Scientist: The target is the pyrroloquinoline quinone biosynthesis peptide chaperone PqqD, from Bacteria candidate phyla.
Target sequence: MSAVSPDNRPRLAPKARLRWDRKAARYMLLYPERGLVLNATAADVVQLCTGEHTVGVIVERLTAKYAAQPREAIEQEVLTFLTRMAERGLIRNGDD
Starting binder, a nanobody, with both chains numbered sequentially: QVQLVESGGGLVQAGGSLRLSCAASGLTINSFNMGWFRQAPGKEREFVAAIDFNGSTQYADSVKGRFTISRDNSKNTQYLQMNSLKPEDTAVYYCAALGLLTSLDQSDVKYWGQGTQVTVSS

The predicted pose of the binder on its target:
């Protein structure tokens, strides 16, 4: 349960999938036997969790999109969210 | 210090209406995603409604069409209008502050209110 750092390259776990639920008009992060409803901002982050982008790059992209929010607040939110997703086994934040 | 204070709960007949209020201090509600959760006796706290900082709303299937979440940024207050109430809506209702990035699971709530009881009699 290591803390996530800006240099990590988060990747969605193989068993997890991000889906748009048309009936409810919301994103779901689906994994075996369960779904987790995400808000739009969390879904944006999960879409970038391909292993290709550092957390730092993800933060930069969100800062550009959500300019009304301080960068430091966005960074803290991204790190906290990714840590919680890793604790659930939904995102892998290692550099492998 | 963040405080979320609910009001407007009470006893109401089935089919009736209540409006819950949540006054916030220590945070600005239009900078947060805000929500309502409820907990019936012996059950887990469950999601009811959310409103994000840009005004978009989400509802639990069980309340969709009957409940409306809204906010008044000038009063730093969010509301839950509850219409067509059913005995199954009986619960303690909690104001919740959610992060910018969040699931709608109770474990991801940043700040909770103290709760207000809603009791719907048949």
């Amino acid at each position: 349960m290591s803390a996530v750092s800006p240099d990590n390259r988060p990747r969605l776990a193989p068993k997890a999938r991000l889906r748009w639920d048309r009936k409810a008009a919301r994103y779901m992060l689906l994994y075996p036997e369960r779904g987790l409803v995400l808000n739009a901002t969390a879904a944006d982050v999960v879409q970038l969790c391909t292993g290709e982008h550092t957390v730092g790059v993800i933060v930069e992209r969100l800062t550009a999109k959500y300019a009304a929010q301080p960068r430091e607040a966005i960074e803290q939110e991204v790190l906290t969210f990714l840590t919680r997703m890793a604790e659930r086994g939904l995102i892998r934040n290692g550099d492998d | 210090q963040v405080q979320l204070v609910e009001s407007g709960g009470g006893l109401v007949q089935a089919g009736g209406s209540l409006r819950l209020s949540c006054a916030a201090s220590g945070l600005t509600i239009n900078s947060f995603n805000m929500g309502w959760f409820r907990q019936a006796p012996g059950k887990e706290r469950e999601f009811v409604a959310a409103i994000d900082f840009n005004g978009s709303t989400q509802y639990a299937d069980s309340v969709k069409g009957r409940f409306t979440i809204s906010r008044d940024n000038s009063k730093n207050t969010q509301y839950l209008q509850m219409n067509s109430l059913k005995p199954e809506d009986t619960a303690v209702y909690y104001c919740a502050a959610l992060g910018l990035l969040t699931s709608l699971d109770q474990s991801d709530v940043k700040y909770w209110g103290q709760g207000t009881q809603v009791t719907v009699s048949s």
The structures are computed models, and every effect on binding discussed here comes from a computed interface score, not from an experiment.
Take Thr102 to Ser first. Thr102, in the third binding loop (CDR3), hydrogen-bonds through its backbone to the target's Asn39 and rests against it. Suppose the mutation were present. Would this be a poorer predicted binder?

Colleague: Yes, a plainly poorer one by prediction, so the starting design stays the running best. Ser102 keeps a backbone-to-backbone hydrogen bond with Asn39 but loses the side-chain contact. Serine lacks threonine's methyl group, which probably explains the thinner contact.

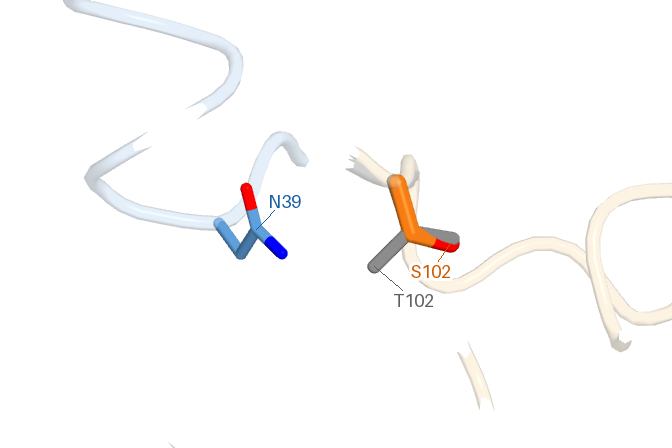
Close-up of Thr102 to Ser beside the target's Asn39, with the old side chain gray, the new one orange and the target blue. Dashes in these pictures mark polar contacts in a single prediction; the text goes by what most predictions agree on, which may be fewer bonds.

Scientist: Next, a CDR3 mutant: Gly99 to Asp, Leu100 to Tyr, Leu101 to Pro and Thr102 to Ile. Gly99 only grazes Asn39 and Glu77. Leu100 lies against Thr41 and Glu77, and Leu101 fills a greasy patch formed by Ala42, Val45, Leu62, Val78 and Phe81. Thr102 holds Asn39. Does predicted binding survive intact?

Colleague: No, it weakens greatly in the prediction, and the running best is unchanged. The model can't place this mutant reliably, so there are no new contacts to read. Proline is smaller than leucine and may fill the patch poorly, but the mutations came together and none can be blamed alone.

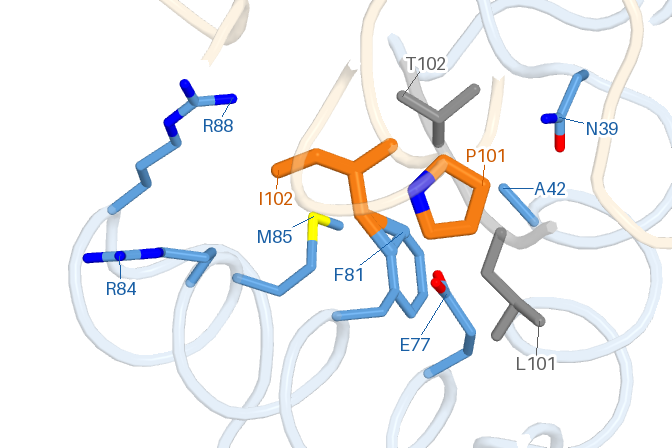
Close-up of Leu101 to Pro and Thr102 to Ile, with target residues including Asn39, Ala42, Glu77 and Phe81.

Scientist: Now Tyr59 to Gln, Leu100 to Ile, Leu101 to Lys and Ser107 to Lys. Tyr59, in CDR2, just reaches Arg26. The two leucines sit as before, and Ser107 hydrogen-bonds to Arg84 through its backbone and to Arg88. Would this likely compromise the predicted hold on the target?

Colleague: Yes, severely, according to the prediction, so the running best stays. The binder shifts on the target. Lys101 forms a salt bridge with Glu77, Ile100 moves against Tyr66, Gln69 and Ile74, and Thr102 gives up Asn39 for Ala42 and Phe81. Gln59 and Lys107 find no steady partner. Lys107 would also bring positive charge towards Arg84 and Arg88, a possible contributor within the group.

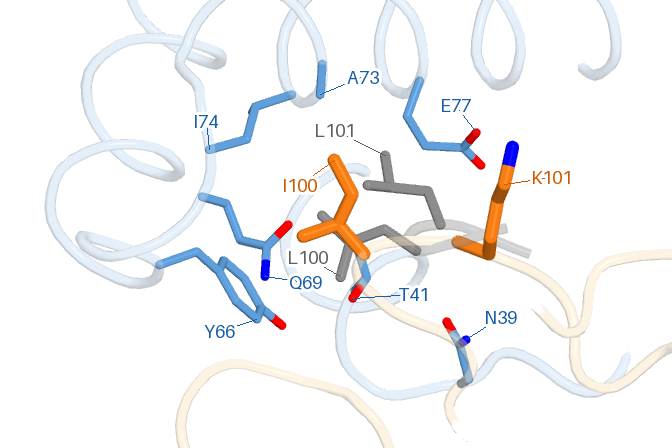
Close-up of Leu101 to Lys and Leu100 to Ile, with target residues including Asn39, Thr41, Tyr66 and Glu77.

Scientist: What does Gln58 to Asn, in CDR2, do to the predicted strength of the complex? Gln58 lightly touches Arg26 and Val37.

Colleague: Nothing notable is predicted, and the running best is kept. Asn58 makes the same light contacts. Asp61 gains a salt bridge with Arg26, while Leu101 loses Leu62. Both side chains are polar and uncharged, which fits the small effect.

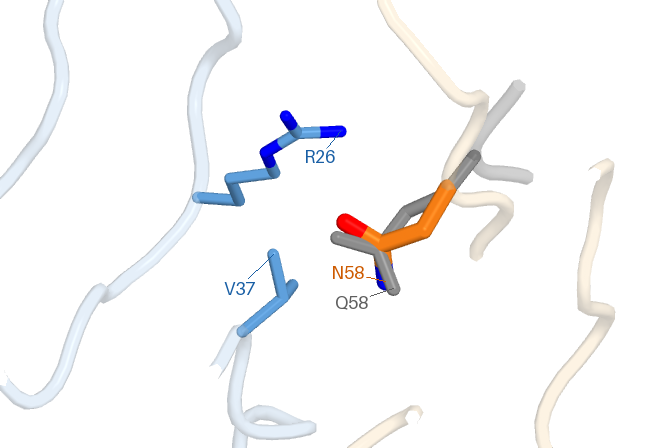
Close-up of Gln58 to Asn beside the target's Arg26 and Val37.

Scientist: Asp108, in CDR3, forms salt bridges with Arg84 and Arg88 on a target helix. I was wondering whether Asp108 to Asn makes this a weaker predicted binder.

Colleague: Yes, a much weaker one by prediction; the running best remains. Asn108 only brushes Glu77 and Arg84, and Ser107 loses its hydrogen bond to Arg88. Asparagine is nearly the same size but uncharged, so the lost attraction to the arginines is the likely cause.

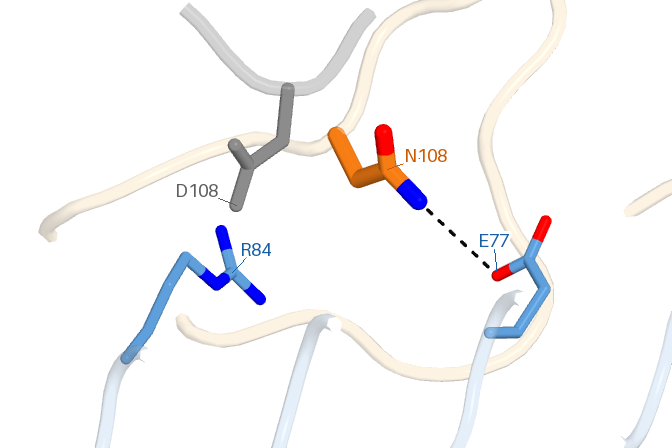
Close-up of Asp108 to Asn, the old binder laid onto the new pose, with the target's Glu77 and Arg84.

Scientist: Then suppose the charge is kept, with Asp108 to Glu against the same arginines. Would the mutant still be a poorer predicted binder?

Colleague: Yes, again far poorer in the prediction, and the running best holds. Glu108 keeps both salt bridges, but Ser107 loses its backbone hydrogen bond to Arg84 and Leu101 loses Leu62. Glutamate is longer, so the extra length may disturb its neighbours. Charge alone doesn't seem to be enough here.

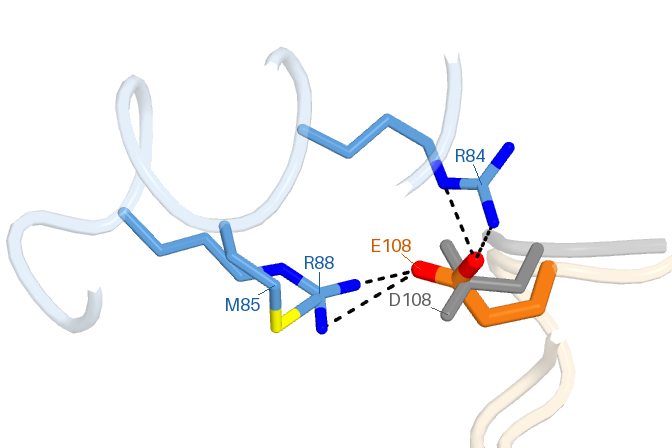
Close-up of Asp108 to Glu beside the target's Arg84, Met85 and Arg88.

Scientist: Does predicted binding survive Tyr59 to Glu, Leu101 to Ser, Ser103 to Lys and Asp108 to Tyr? The old residues graze Arg26, fill the greasy patch, rest on Leu36 and bridge to the arginines, in that order.

Colleague: No, it's predicted to weaken greatly, so nothing is carried forward. The model gives no dependable placement. The group swaps a greasy side chain for a small polar one and removes the charge at 108, either of which could hurt, but their shares can't be separated.

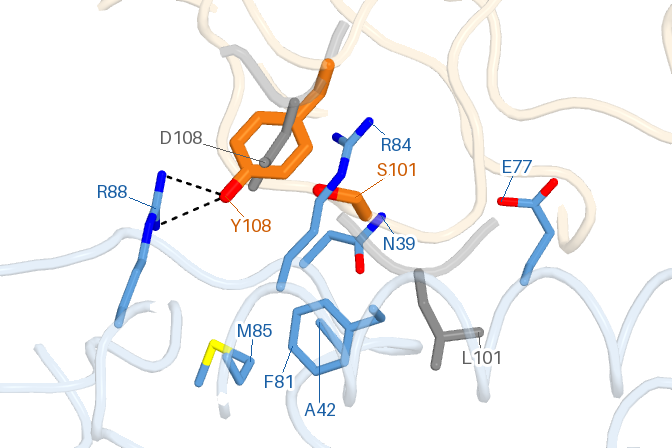
Close-up of Leu101 to Ser and Asp108 to Tyr, with target residues including Ala42, Phe81, Arg84 and Arg88.

Scientist: Lys110, at the end of CDR3, forms a salt bridge with Glu77. Would Lys110 to His likely compromise the predicted hold?

Colleague: Yes, plainly, by prediction, and the running best stands. His110 lightly touches Glu77 and Arg84 without the salt bridge. Histidine is usually uncharged at neutral pH, so a weaker pull on Glu77 is a reasonable explanation.

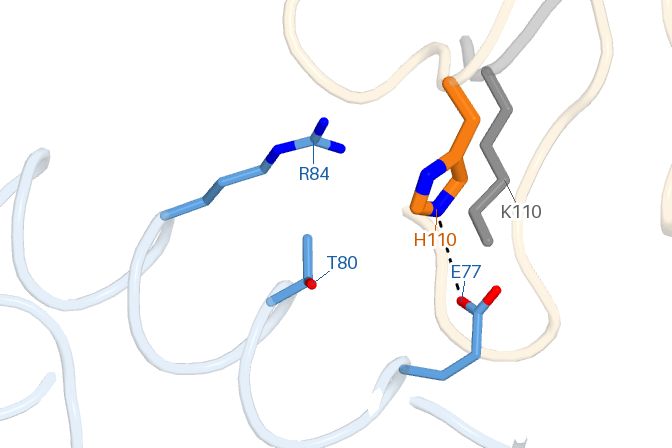
Close-up of Lys110 to His beside the target's Glu77, Thr80 and Arg84.

Scientist: What do Gln58 to Pro, Thr102 to Asn, Ser103 to Leu and Ser107 to Glu do together to the predicted strength? The originals touch Arg26 and Val37, hold Asn39, rest on Leu36, and hydrogen-bond to Arg84 and Arg88.

Colleague: They weaken it plainly in the prediction, so the running best is unchanged. Yet Asn102 keeps its hold on Asn39, Leu103 reaches Leu36, Leu38, Phe81 and Met85, and Glu107 forms a salt bridge with Arg88. Pro58 loses its light contacts, and Leu101 loses Leu62. The contacts don't clearly explain the loss.

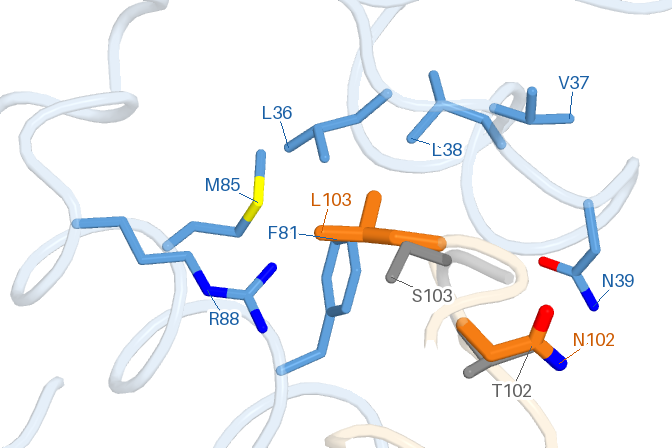
Close-up of Thr102 to Asn and Ser103 to Leu, with target residues including Leu36, Leu38, Asn39 and Phe81.

Scientist: Leu101 sits in that greasy patch. Does Leu101 to Glu, on its own, make a weaker predicted binder?

Colleague: Yes, a far weaker one by prediction; the running best stays. The model settles on no reliable placement. A negative charge suits neither the greasy surroundings nor nearby Glu77, which is probably why.

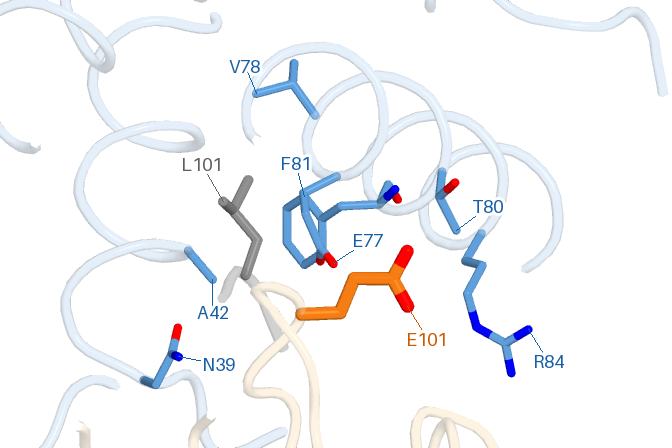
Close-up of Leu101 to Glu, the mutant laid onto the earlier design's pose, with target residues including Ala42, Glu77, Val78 and Phe81.

Scientist: Back to Asp108 and its arginines. Suppose Asp108 to Ile were present. A poorer predicted binder?

Colleague: Yes, far poorer in the prediction, and the running best is kept. No trustworthy placement emerges. Isoleucine offers the arginines no charge and no polar group, the likely problem.

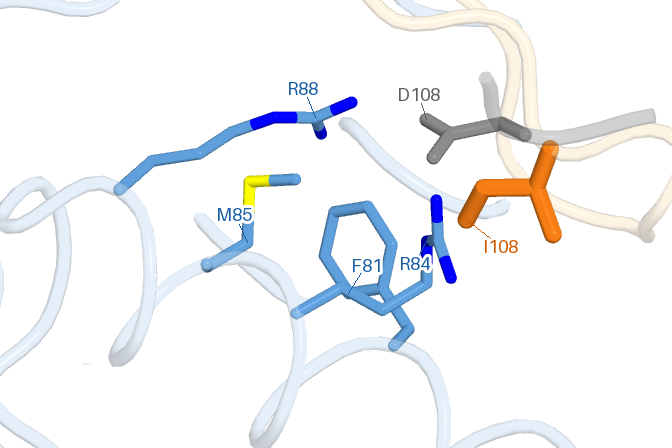
Close-up of Asp108 to Ile, the mutant laid onto the earlier design's pose, with the target's Phe81, Arg84, Met85 and Arg88.

Scientist: Phe53, in CDR2, lies against the target's Tyr66. Does predicted binding survive Phe53 to Pro?

Colleague: Yes, and it plainly improves by prediction, so this mutant becomes the running best. Pro53 still rests on Tyr66. Gln58 now hydrogen-bonds to the backbone of Leu38 and lies against Asn39, and Asp61 bridges to Arg26. The smaller proline may let these neighbours settle closer, though that is only an inference.

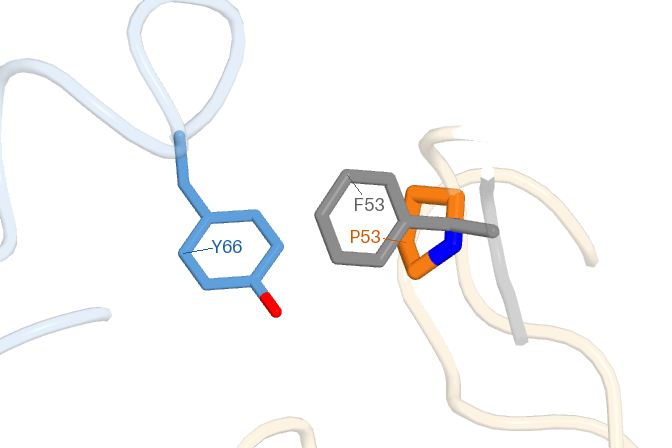
Close-up of Phe53 to Pro beside the target's Tyr66.

Scientist: With Pro53 in place, would Leu101 to Ile likely compromise the predicted hold? Leu101 still fills the patch of Thr41, Ala42, Val45, Leu62, Val78 and Phe81.

Colleague: Unlikely; the hold is predicted to tighten plainly, and Ile101 joins Pro53 in the running best. Ile101 keeps most of the patch, trading Leu62 for Glu77, while Gln58 loses its contact with Asn39. Isoleucine is just as greasy but differently branched, so it may simply fit better.

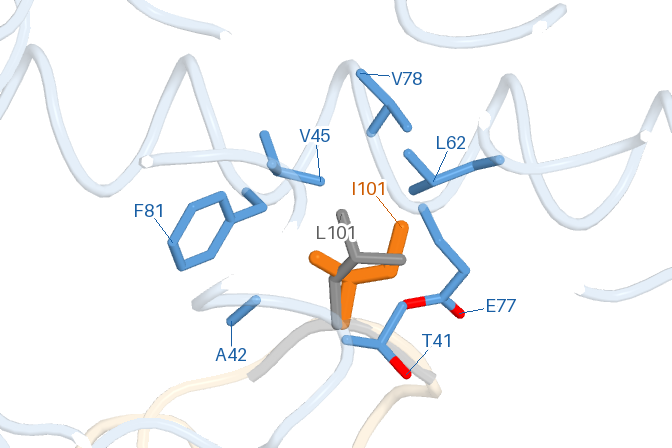
Close-up of Leu101 to Ile, with target residues including Thr41, Ala42, Val45, Val78 and Phe81.

Scientist: On that background, what do Asn30 to Tyr, Gln58 to Arg, Leu104 to Trp and Ser107 to Pro do to the predicted strength? Asn30, in CDR1, grazes Gln69. Gln58 sits near Arg26, Leu104 pairs with Val37 through the backbone, and Ser107 holds Arg84 and Arg88.

Colleague: They weaken it greatly, by prediction; the running best stands. Trp104 keeps the pairing and spreads over Leu38 and Asn39, but Pro107 has no steady contact and Asp61 loses Arg26. Arg58 sits close to Arg26, where like charges should repel. That may contribute, but the group isn't separable.

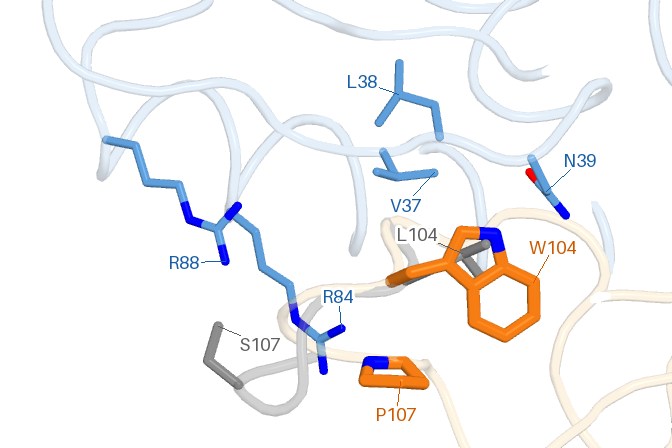
Close-up of Leu104 to Trp and Ser107 to Pro, with the target's Val37, Leu38, Asn39, Arg84 and Arg88.

Scientist: Then Ser31 to Phe, Pro53 to Ala, Leu100 to Arg and Thr102 to Ile. Ser31 and Pro53 now touch Gln69 lightly, Leu100 lies against Gln69 and Glu77, and Thr102 holds Asn39. A weaker predicted binder?

Colleague: Yes, much weaker in the prediction, so the running best doesn't change. With no reliable placement, the contacts can't say why, or which mutation matters.

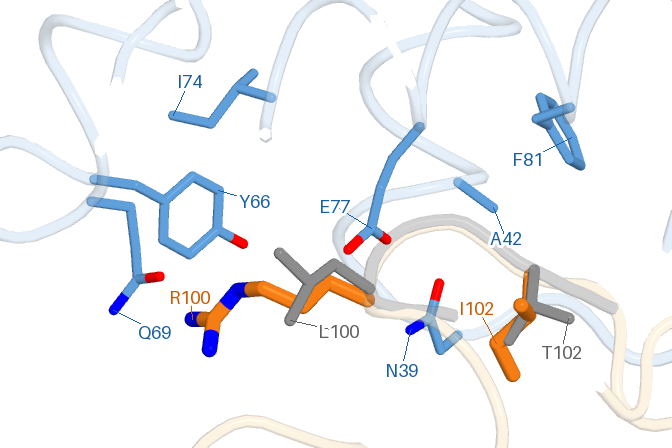
Close-up of Leu100 to Arg and Thr102 to Ile, with target residues including Asn39, Gln69, Glu77 and Phe81.

Scientist: Suppose Leu100 to Arg came instead with Asn33 to Thr, Gln58 to Asn and Ser103 to Gly. Asn33, in CDR1, grazes Asn39; Gln58 touches the strand around Val37; Ser103 rests on Leu36. Poorer by prediction?

Colleague: No, a plainly better one by prediction, and all four mutations enter the running best. Arg100 forms a salt bridge with Glu77 and hydrogen-bonds to Gln69, and Thr33 hydrogen-bonds to Asn39. Asn58 and Gly103 make only light contacts. Lys110 loses its bridge to Glu77. Arginine's positive charge opposite Glu77 probably helps, but the gain belongs to the group.

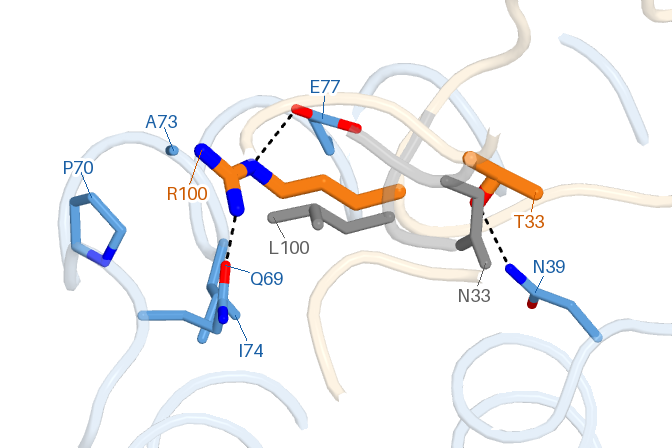
Close-up of Leu100 to Arg and Asn33 to Thr, with target residues including Asn39, Gln69, Ala73 and Glu77.

Scientist: In this running best, does predicted binding survive Asp105 to Tyr? Asp105, in CDR3, bridged to Arg34 in the starting design and now just touches Leu36.

Colleague: No, it weakens greatly in the prediction, and the running best stays. Tyr105 actually gains contacts, resting on Leu36 and hydrogen-bonding to the backbone of Gly35, but Ser107 loses its backbone bond to Arg84. Losing a negative charge near Arg34 may matter more than the added contact.

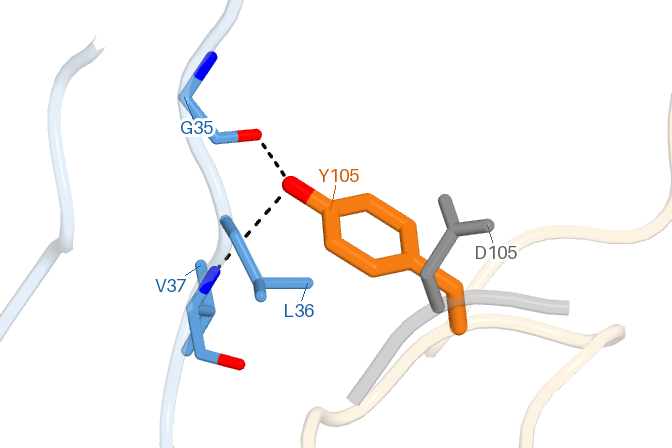
Close-up of Asp105 to Tyr beside the target's Gly35, Leu36 and Val37.

Scientist: And Asp105 to Phe, from the same light contact with Leu36? Would it likely compromise the predicted hold?

Colleague: Yes, plainly, though the predicted loss is smaller than with tyrosine. Phe105 only skims Arg34 and Leu36. It also lacks the negative charge, consistent with the same inference. The running best is unchanged.

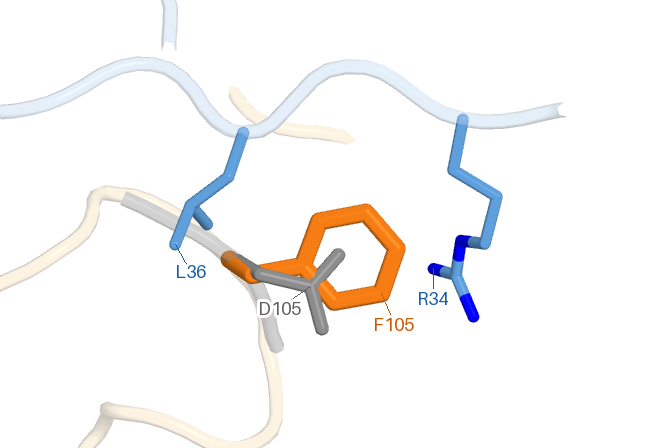
Close-up of Asp105 to Phe beside the target's Arg34 and Leu36.

Scientist: So which design is best overall?

Colleague: The one carrying Thr33, Pro53, Asn58, Arg100, Ile101 and Gly103, predicted to be far better than the start.
Best design: QVQLVESGGGLVQAGGSLRLSCAASGLTINSFTMGWFRQAPGKEREFVAAIDPNGSTNYADSVKGRFTISRDNSKNTQYLQMNSLKPEDTAVYYCAALGRITGLDQSDVKYWGQGTQVTVSS

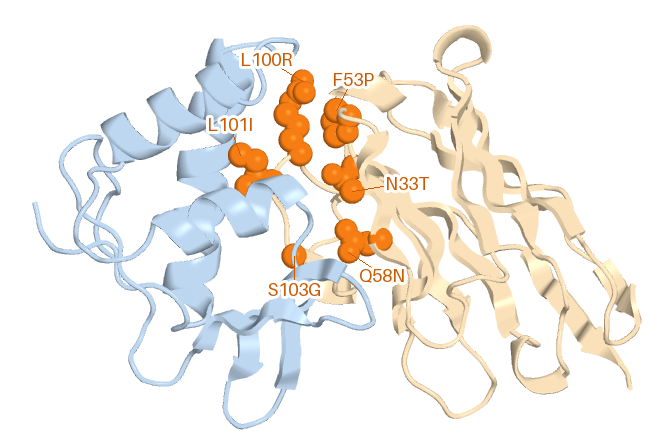
The whole final complex, target pale blue and binder pale orange, with side chains that differ from the start as orange spheres.

Scientist: What, then, does this target want from a binder?

Colleague: The predictions favor a CDR3 that matches each part of the surface. Position 101 wants a greasy side chain, isoleucine over leucine, against Ala42, Val78 and Phe81; glutamate fails there alone, and lysine, serine and proline appear only in losing groups. Position 108 wants aspartate for Arg84 and Arg88: the charge matters, and apparently so does the short length, since glutamate also loses badly.

Threonine is favored at 102, beside Asn39, and aspartate at 105. Leu104 and Ser107 hold Val37 and Arg84 through their backbones; their replacements were tried only in losing groups, so keeping them is the cautious choice. Arginine at 100 can pair with Glu77, but it appears in both a winning and a losing group, so its partners matter. Losing Lys110's charge costs predicted binding when Leu100 is present; once Arg100 takes over Glu77, that bridge may matter less.

Around the edge, proline beats phenylalanine at 53, and asparagine is tolerated at 58. Glycine at 103 and threonine at 33 are promising but untested alone. Avoid charge in the greasy patch, positive charge near the arginines, and the assumption that more contacts mean a better predicted binder.